Q: The target is the addiction module antitoxin from Coriobacteriia: MTSGAAKQLQSLDRKTLLLVSELIERLDGCENPCMLPNAKKLQGVKNGWRWRSGTYRVLGTVDGSRITIEVFKIGHRRDVYRGL

The starting nanobody, numbered sequentially along its chain, is: QVQLQESGGGLVQAGGSLRLSCAASGSLSKILYMGWYRQAPGKEREFVATILSPRIAAYADSVKGRFTISRDNAKNTVYLQMNSLKPEDTAVYYCAVLLLGPSPENPSYQYWGQGTQVTVSS

The two are predicted to dock like this:
């Protein structure tokens, strides 16, 4: 499998899958997900955004009403930065 | 048990378009994603696209801008619109579904379709 997002989902524990699923549903149901309190624009990525919920982050690009997921970042903030 | 039925494959000239469909049925729990993989002769199966919700998808770099994945939640059906097809897109395309599992020991289950042949002639 070559997609990081699809591969990461297959490796997650059940509790984390439920939390990610809830974030995905919220992003899908929101009129403007870039206006959500948990949204942050990414430096150096055209139309790039990050949405955070607890210990995980979803990174993607927004094109009109569509969101293209590039990366799930799962874990404590310090651990995620170490993996960079 | 989960059944995946692909359709829409065929022969098309380069530059042409095809639309693949895959309907999921059976004992469906929460669908985490639906998607498409492909396998050309002599190559490993590779990711093409996934859709996590009607608005949220992920694509392989090789198909971005040419392929669009979409989903009909009411029918548990995923579609792949393939435009600007190239001979290198020739492969068997497999539908894939990831379902939420029932317990911490079995967090998720992935199911595969039988595949549909797409052939792009030059």
């Amino acid at each position: 499998m070559t997609s990081g997002a699809a591969k990461q989902l297959q490796s997650l524990d059940r509790k984390t899958l439920l939390l990610v699923s809830e974030l995905i549903e919220r992003l899908d149901g929101c009129e403007n997900p870039c206006m959500l309190p948990n949204a942050k624009k990414l430096q150096g990525v055209k139309n790039g955004w990050r949405w955070r919920s607890g210990t995980y982050r979803v990174l993607g690009t927004v094109d009109g009403s569509r969101i293209t997921i590039e990366v799930f970042k799962i874990g404590h903030r310090r651990d995620v930065y170490r993996g960079l | 048990q989960v059944q995946l039925q692909e359709s829409g494959g065929g022969l098309v000239q380069a530059g042409g378009s095809l639309r693949l469909s895959c309907a999921a049925s059976g004992s469906l729990s929460k669908i985490l994603y639906m998607g498409w993989y492909r396998q050309a002769p002599g190559k490993e199966r590779e990711f093409v696209a996934t859709i996590l919700s009607p608005r949220i998808a992920a694509y392989a770099d090789s198909v971005k801008g040419r392929f669009t994945i979409s989903r009909d939640n009411a029918k548990n059906t995923v579609y792949l619109q393939m435009n600007s097809l190239k001979p290198e897109d020739t492969a068997v395309y497999y539908c894939a579904v990831l379902l939420l599992g029932p317990s911490p020991e079995n967090p998720s289950y992935q199911y595969w379709g039988q595949g549909t042949q797409v052939t792009v002639s030059s």

All structures and binding outcomes here are computed, and none comes from an assay.

What does K30T+R55G do?

A: Predicted binding is about unchanged, so the parent stays. In CDR1, Thr30 loses lysine's bonds to target Ser21 and Glu25. In CDR2, Gly55 gives up arginine's hydrogen bonds to the target backbone. The pose shifts and CDR2 pairs with target Ile69 and Val71, which may compensate.

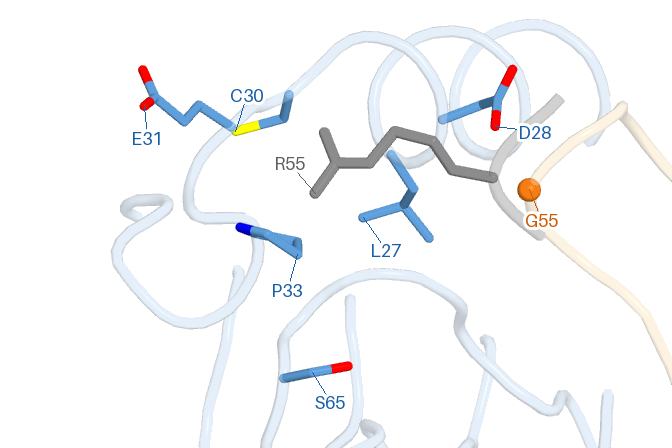
R55G near target Asp28, Cys30 and Ser65, with the old side chain gray, the new orange and target residues blue. The close-ups each come from a single predicted structure, whose polar contacts are dashed; the text follows the consensus of the predictions, so the two can differ.

Q: What about I56K+L100S?

A: It is predicted to bind far more weakly, with no reliable placement. The parent's Ile56 in CDR2 lies against target Ile24, Leu27, Ile67 and Ile69, and Leu100 in CDR3 against Arg14, Leu17 and Leu18. Polar side chains probably suit these greasy patches poorly.

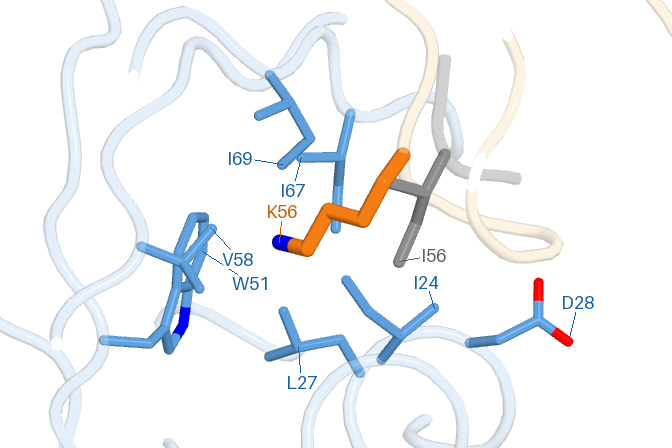
I56K overlaid on the parent's pose, near target Ile24, Leu27 and Ile69.

Q: And Y33F+L52V?

A: This is expected to reduce affinity sharply, and the pose is uncertain. Phenylalanine cannot make the hydrogen bond from CDR1's Tyr33 to target Gln10, and valine may fall short of target Ile24 and Phe72, which CDR2's Leu52 reaches.

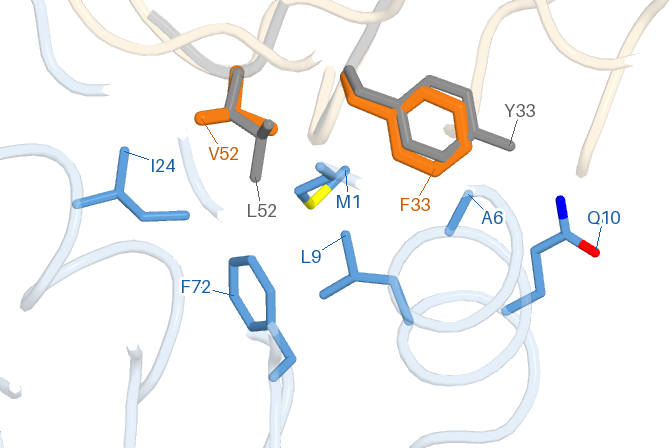
Y33F+L52V near target Gln10, Ile24 and Phe72.

Q: How does I56W+L100W fare?

A: It scores far below the parent, without a dependable pose. Tryptophan keeps both positions hydrophobic, but may be too bulky for at least one of the patches that Ile56 and Leu100 fill.

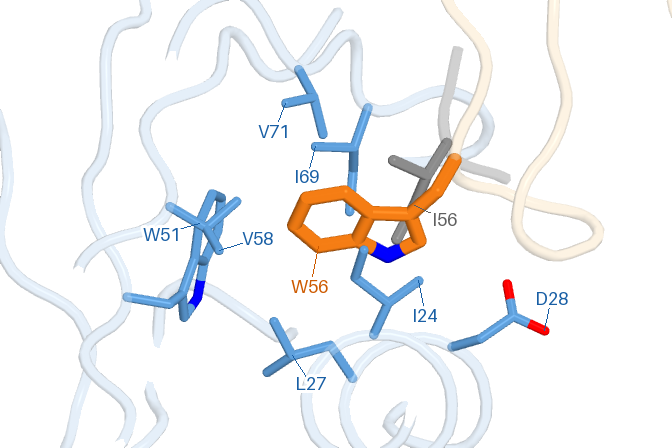
I56W near target Ile24, Leu27 and Ile69.

Q: What happens with Y33W+R55I?

A: It is predicted to weaken binding. Trp33 still touches target Ala6 and Leu9 but loses the hydrogen bond to Gln10. Ile55 keeps backbone pairing with target Ile67 but lacks arginine's side-chain bonds. Either polar loss could matter.

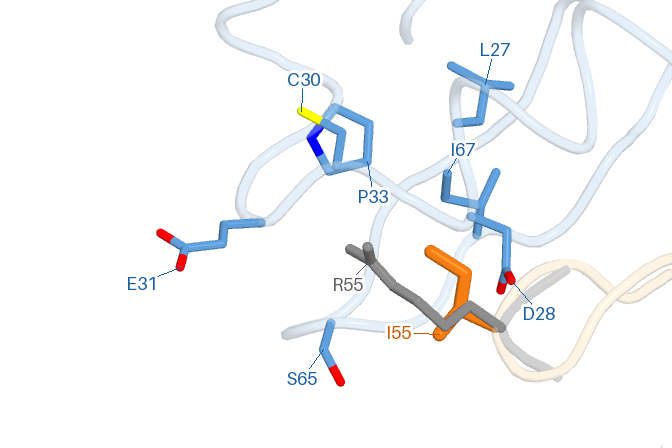
R55I near target Asp28, Cys30 and Ile67.

Q: And K30R+P107W?

A: Predicted binding is greatly diminished. Arg30 keeps the salt bridge to target Glu25 but drops the bond to Ser21. In CDR3, Trp107 extends proline's contact with target Asp13 and Arg14 to Leu12 and Leu17. Binder Leu100 loses that Leu17 contact, suggesting that the ring crowds it out.

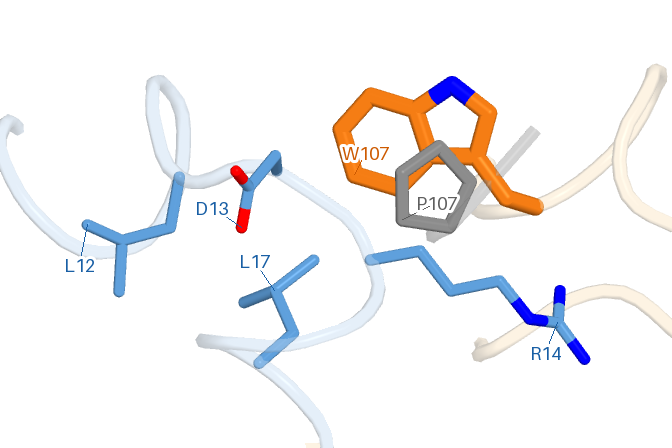
P107W near target Asp13, Arg14 and Leu17, with the parent overlaid on the new pose.

Q: What does P54K+S103Y do?

A: It is predicted to bind much more weakly. Before and after, CDR2 position 54 only grazes target Asp28, and CDR3 position 103 only grazes Arg14. Elsewhere, binder Leu98, Leu100 and Pro107 each lose a contact while Leu32 and Tyr37 gain one, so altered loop shape may be responsible.

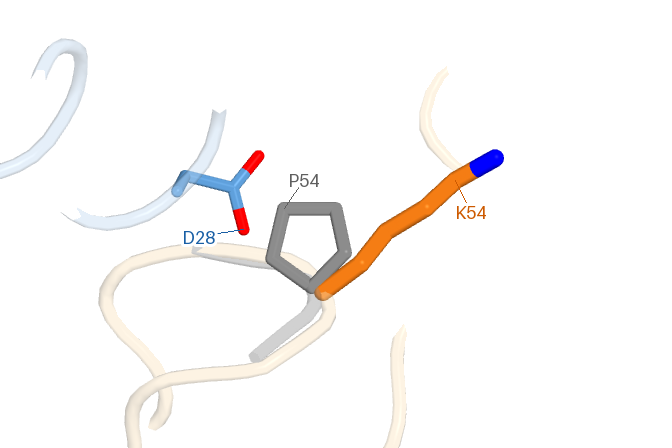
P54K beside target Asp28.

Q: And P102I+S103Y?

A: This scores below the parent. Both CDR3 positions remain at the fringe of target Arg14, and the contacts do not explain the drop.

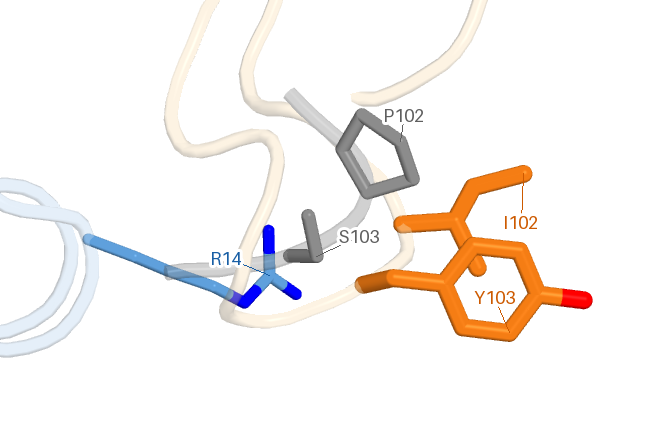
P102I+S103Y beside target Arg14.

Q: What about L32F+R55L?

A: A large reduction in affinity is expected, and no convincing pose emerges. The parent's Leu32 in CDR1 rests against target Leu17, where a ring may fit badly, and Leu55 cannot form arginine's side-chain hydrogen bonds.

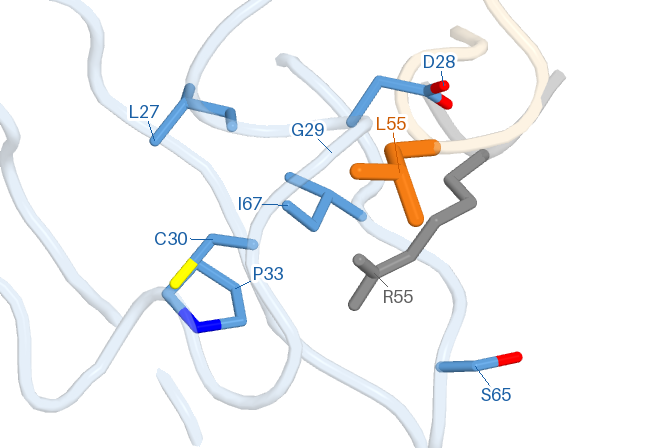
R55L overlaid on the parent's pose, near target Asp28, Cys30 and Ser65.

Q: How does S29T+L52I compare?

A: It is predicted to bind more weakly. CDR1 position 29 stays free of lasting contact. Ile52 adds target Leu9 to Ile24 and Phe72, but binder Lys30 loses its bond to target Ser21, and binder Leu100 leaves target Leu18. Those losses may outweigh the gain.

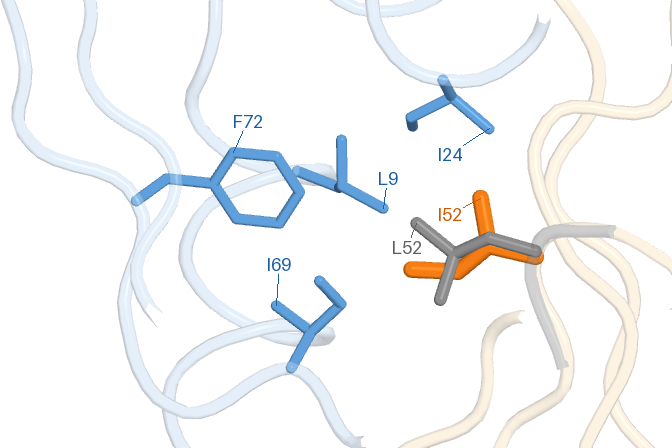
L52I near target Leu9, Ile24 and Phe72.

Q: And Y33K+R55F?

A: It is predicted to weaken binding greatly. Lys33 bonds to the backbone of target Ala6 instead of to Gln10, placing a charge by hydrophobic Leu9, which is probably unfavorable. Phe55 lies against target Asp28 without arginine's side-chain bonds, and CDR2 slips off target Ile67 as the pose shifts.

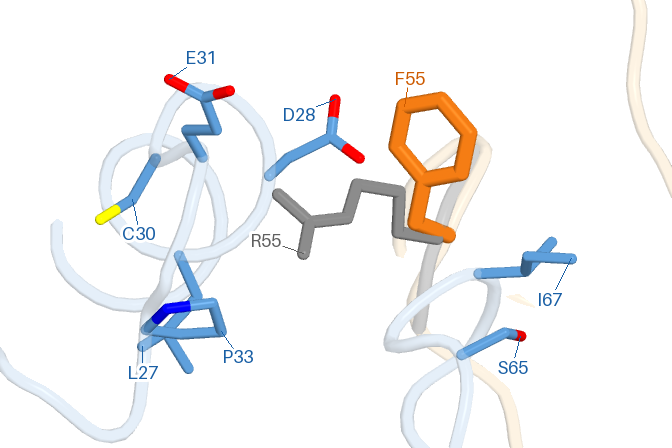
R55F near target Asp28, Cys30 and Ile67.

Q: What does P107Y+S108H do?

A: It is predicted to diminish binding. Tyr107 keeps proline's partners, target Asp13 and Arg14. Its neighbor His108 bonds to the backbone of target Gln10 and presses against Leu17, both of which serine only brushes. Binder Leu100 again loses Leu17, suggesting competition for that surface.

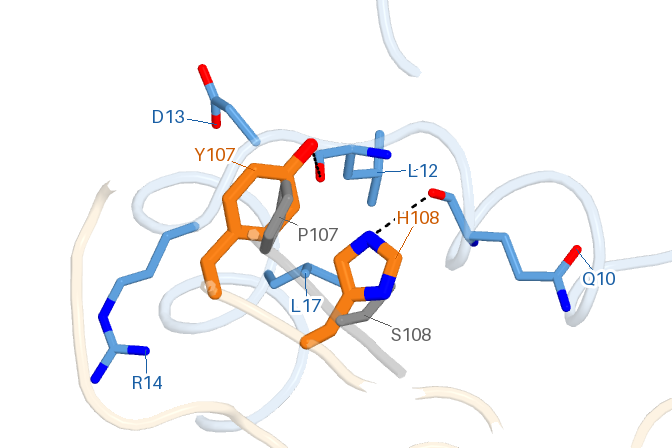
P107Y+S108H near target Gln10, Arg14 and Leu17.

Q: What about T50Y+I56V?

A: It is predicted to bind more tightly and becomes the parent. In CDR2, Thr50 hardly reaches target Ala6, whereas Tyr50 covers Ala5 and Ala6 and hydrogen-bonds to their backbone. Val56 keeps target Ile24, Ile67 and Ile69 but loses Leu27 and Asp28. Tyrosine's reach is the likelier benefit, though neither replacement appears alone.

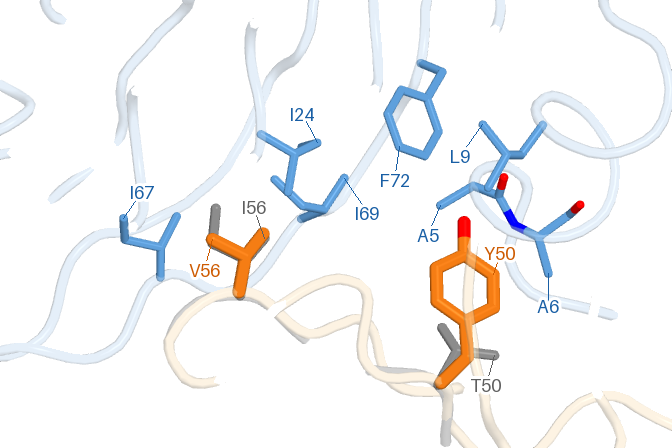
T50Y+I56V near target Ala5, Ala6, Ile24 and Ile69.

Q: And A57V+L100Y?

A: This scores below the new parent. In CDR2, Val57 keeps alanine's backbone pairing and adds contact with target Arg66 and Thr68, but binder Ala58 loses target Ile69. Tyr100 hydrogen-bonds to target Arg14 yet gives up Leu17, possibly a poor trade.

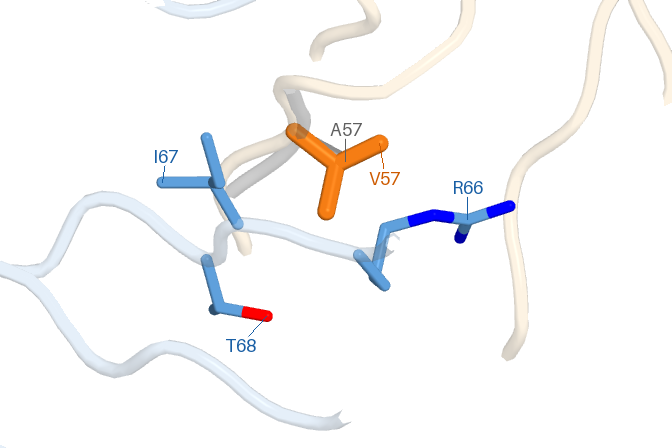
A57V near target Arg66, Ile67 and Thr68.

Q: How does S53Y+P102W fare?

A: It is expected to reduce affinity steeply, leaving the pose unresolved. The parent's Ser53 in CDR2 hydrogen-bonds to target Asp28, while Pro102 only skims Arg14. Either large ring might clash or distort its loop.

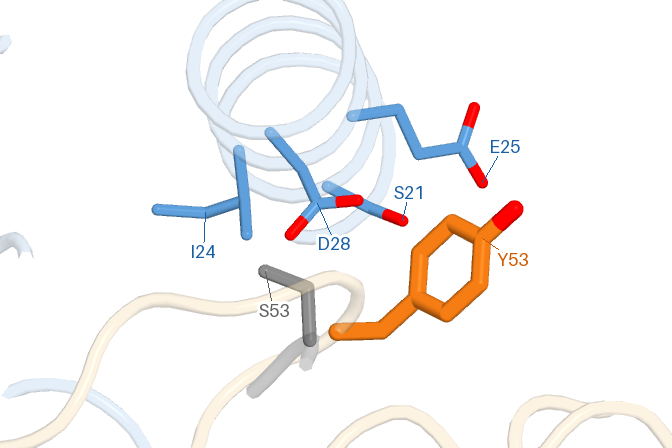
S53Y overlaid on the parent's pose, near target Ile24, Glu25 and Asp28.

Q: What happens with L52F+A57S?

A: It is predicted to strengthen binding and is carried forward. In this parent Leu52 touches only target Ile24, while Phe52 also reaches Leu9, Ile69 and Phe72. Ser57 keeps the backbone pairing with target Ile67 and Ile69. Binder Leu98 loses target Leu9 and Gln10, but fuller filling of the hydrophobic pocket plausibly outweighs that.

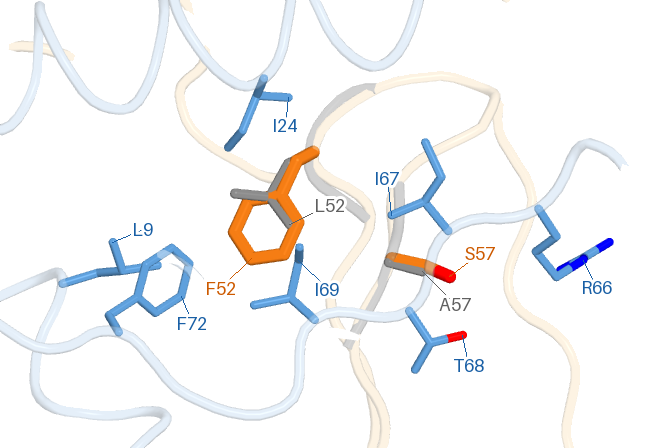
L52F+A57S near target Leu9, Ile24, Ile69 and Phe72.

Q: And S53P+S57T?

A: It is predicted to bind far more weakly. Thr57 adds a hydrogen bond to the backbone of target Ile67, but Pro53 loses serine's bond to Asp28 and nearly all contact there. Proline may also constrain CDR2 unfavorably.

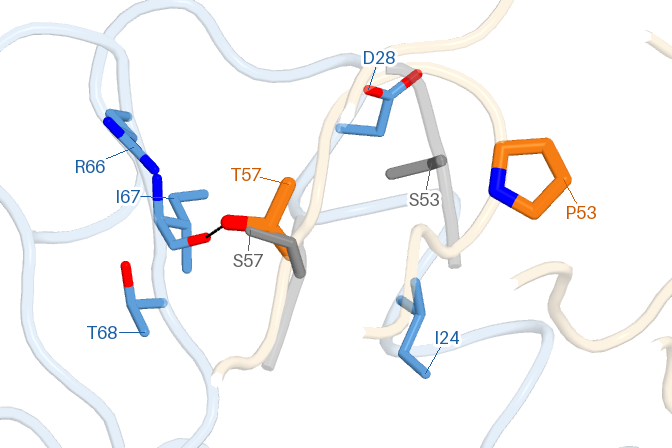
S53P+S57T near target Asp28 and Ile67.

Q: What about Y50T+F52L?

A: It scores below the parent. Thr50 retains only target Ala6, losing Met1, Leu9 and the backbone hydrogen bond. Leu52 keeps target Leu9 and Ile24 but loses Ile69 and Phe72. This supports the two aromatics as a pair without separating their contributions.

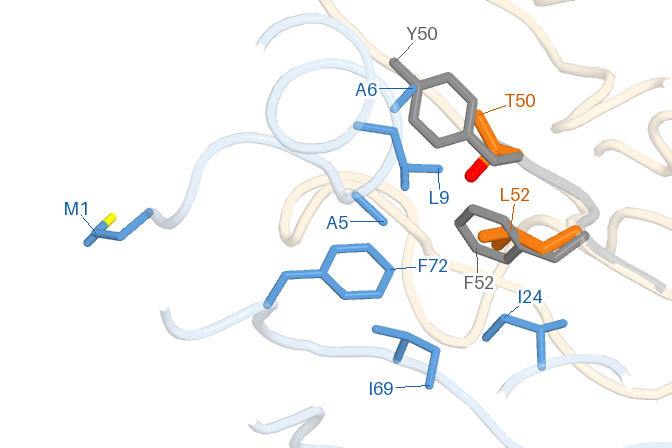
Y50T+F52L near target Ala6, Leu9, Ile69 and Phe72.

Q: And S53K+Y59P?

A: It is expected to enhance affinity and becomes the parent. Lys53 trades serine's hydrogen bond for contact along target Ile24, Glu25 and Asp28. Its charge may suit this acidic patch, though no salt bridge appears. In CDR2, Pro59 rests against target Glu70, giving up tyrosine's backbone bond to Met1. Either replacement could supply the gain.

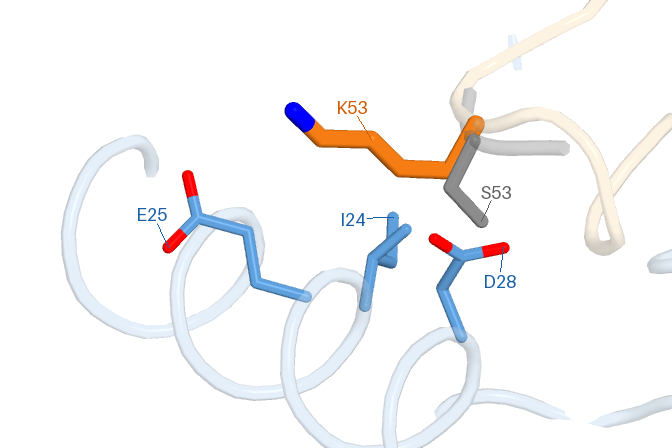
S53K near target Ile24, Glu25 and Asp28.

Q: Which design is best overall?

A: That variant, carrying T50Y+L52F+S53K+I56V+A57S+Y59P. It has a confidently modelled interface and is predicted to bind far more tightly than the start: QVQLQESGGGLVQAGGSLRLSCAASGSLSKILYMGWYRQAPGKEREFVAYIFKPRVSAPADSVKGRFTISRDNAKNTVYLQMNSLKPEDTAVYYCAVLLLGPSPENPSYQYWGQGTQVTVSS

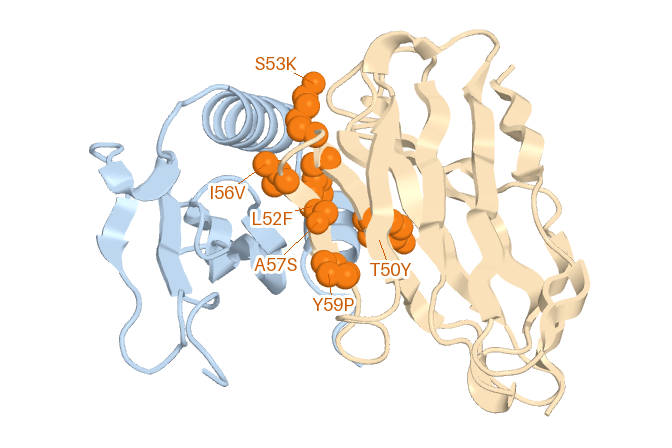
The final complex, with the target pale blue, the binder pale orange and changed side chains as orange spheres.

Q: What does this target want from a binder?

A: The predictions favor a CDR2 with aromatics at 50 and 52, against target Ala6, Leu9 and Ile24, and a compact hydrophobic residue at 56. A small residue at 57 accompanies backbone pairing with the target strand at Ile69 and Val71. Lys53 by target Glu25 and Asp28 is favored together with Pro59. Arg55 bonds to the target backbone, although glycine is tolerated alongside Thr30 in a shifted pose.

Outside CDR2, they favor keeping Tyr33 for its bond to target Gln10, and Leu32 and Leu100 against target Leu17. Binder Lys30 and framework Lys64 form salt bridges with target Glu25 and Glu70.

They disfavor variants with lysine or tryptophan at 56, large hydrophobic residues at 55, tyrosine or proline at 53, or added bulk at CDR3 positions 100, 102, 103 and 107. All replacements come in pairs, so each single-position preference remains an inference.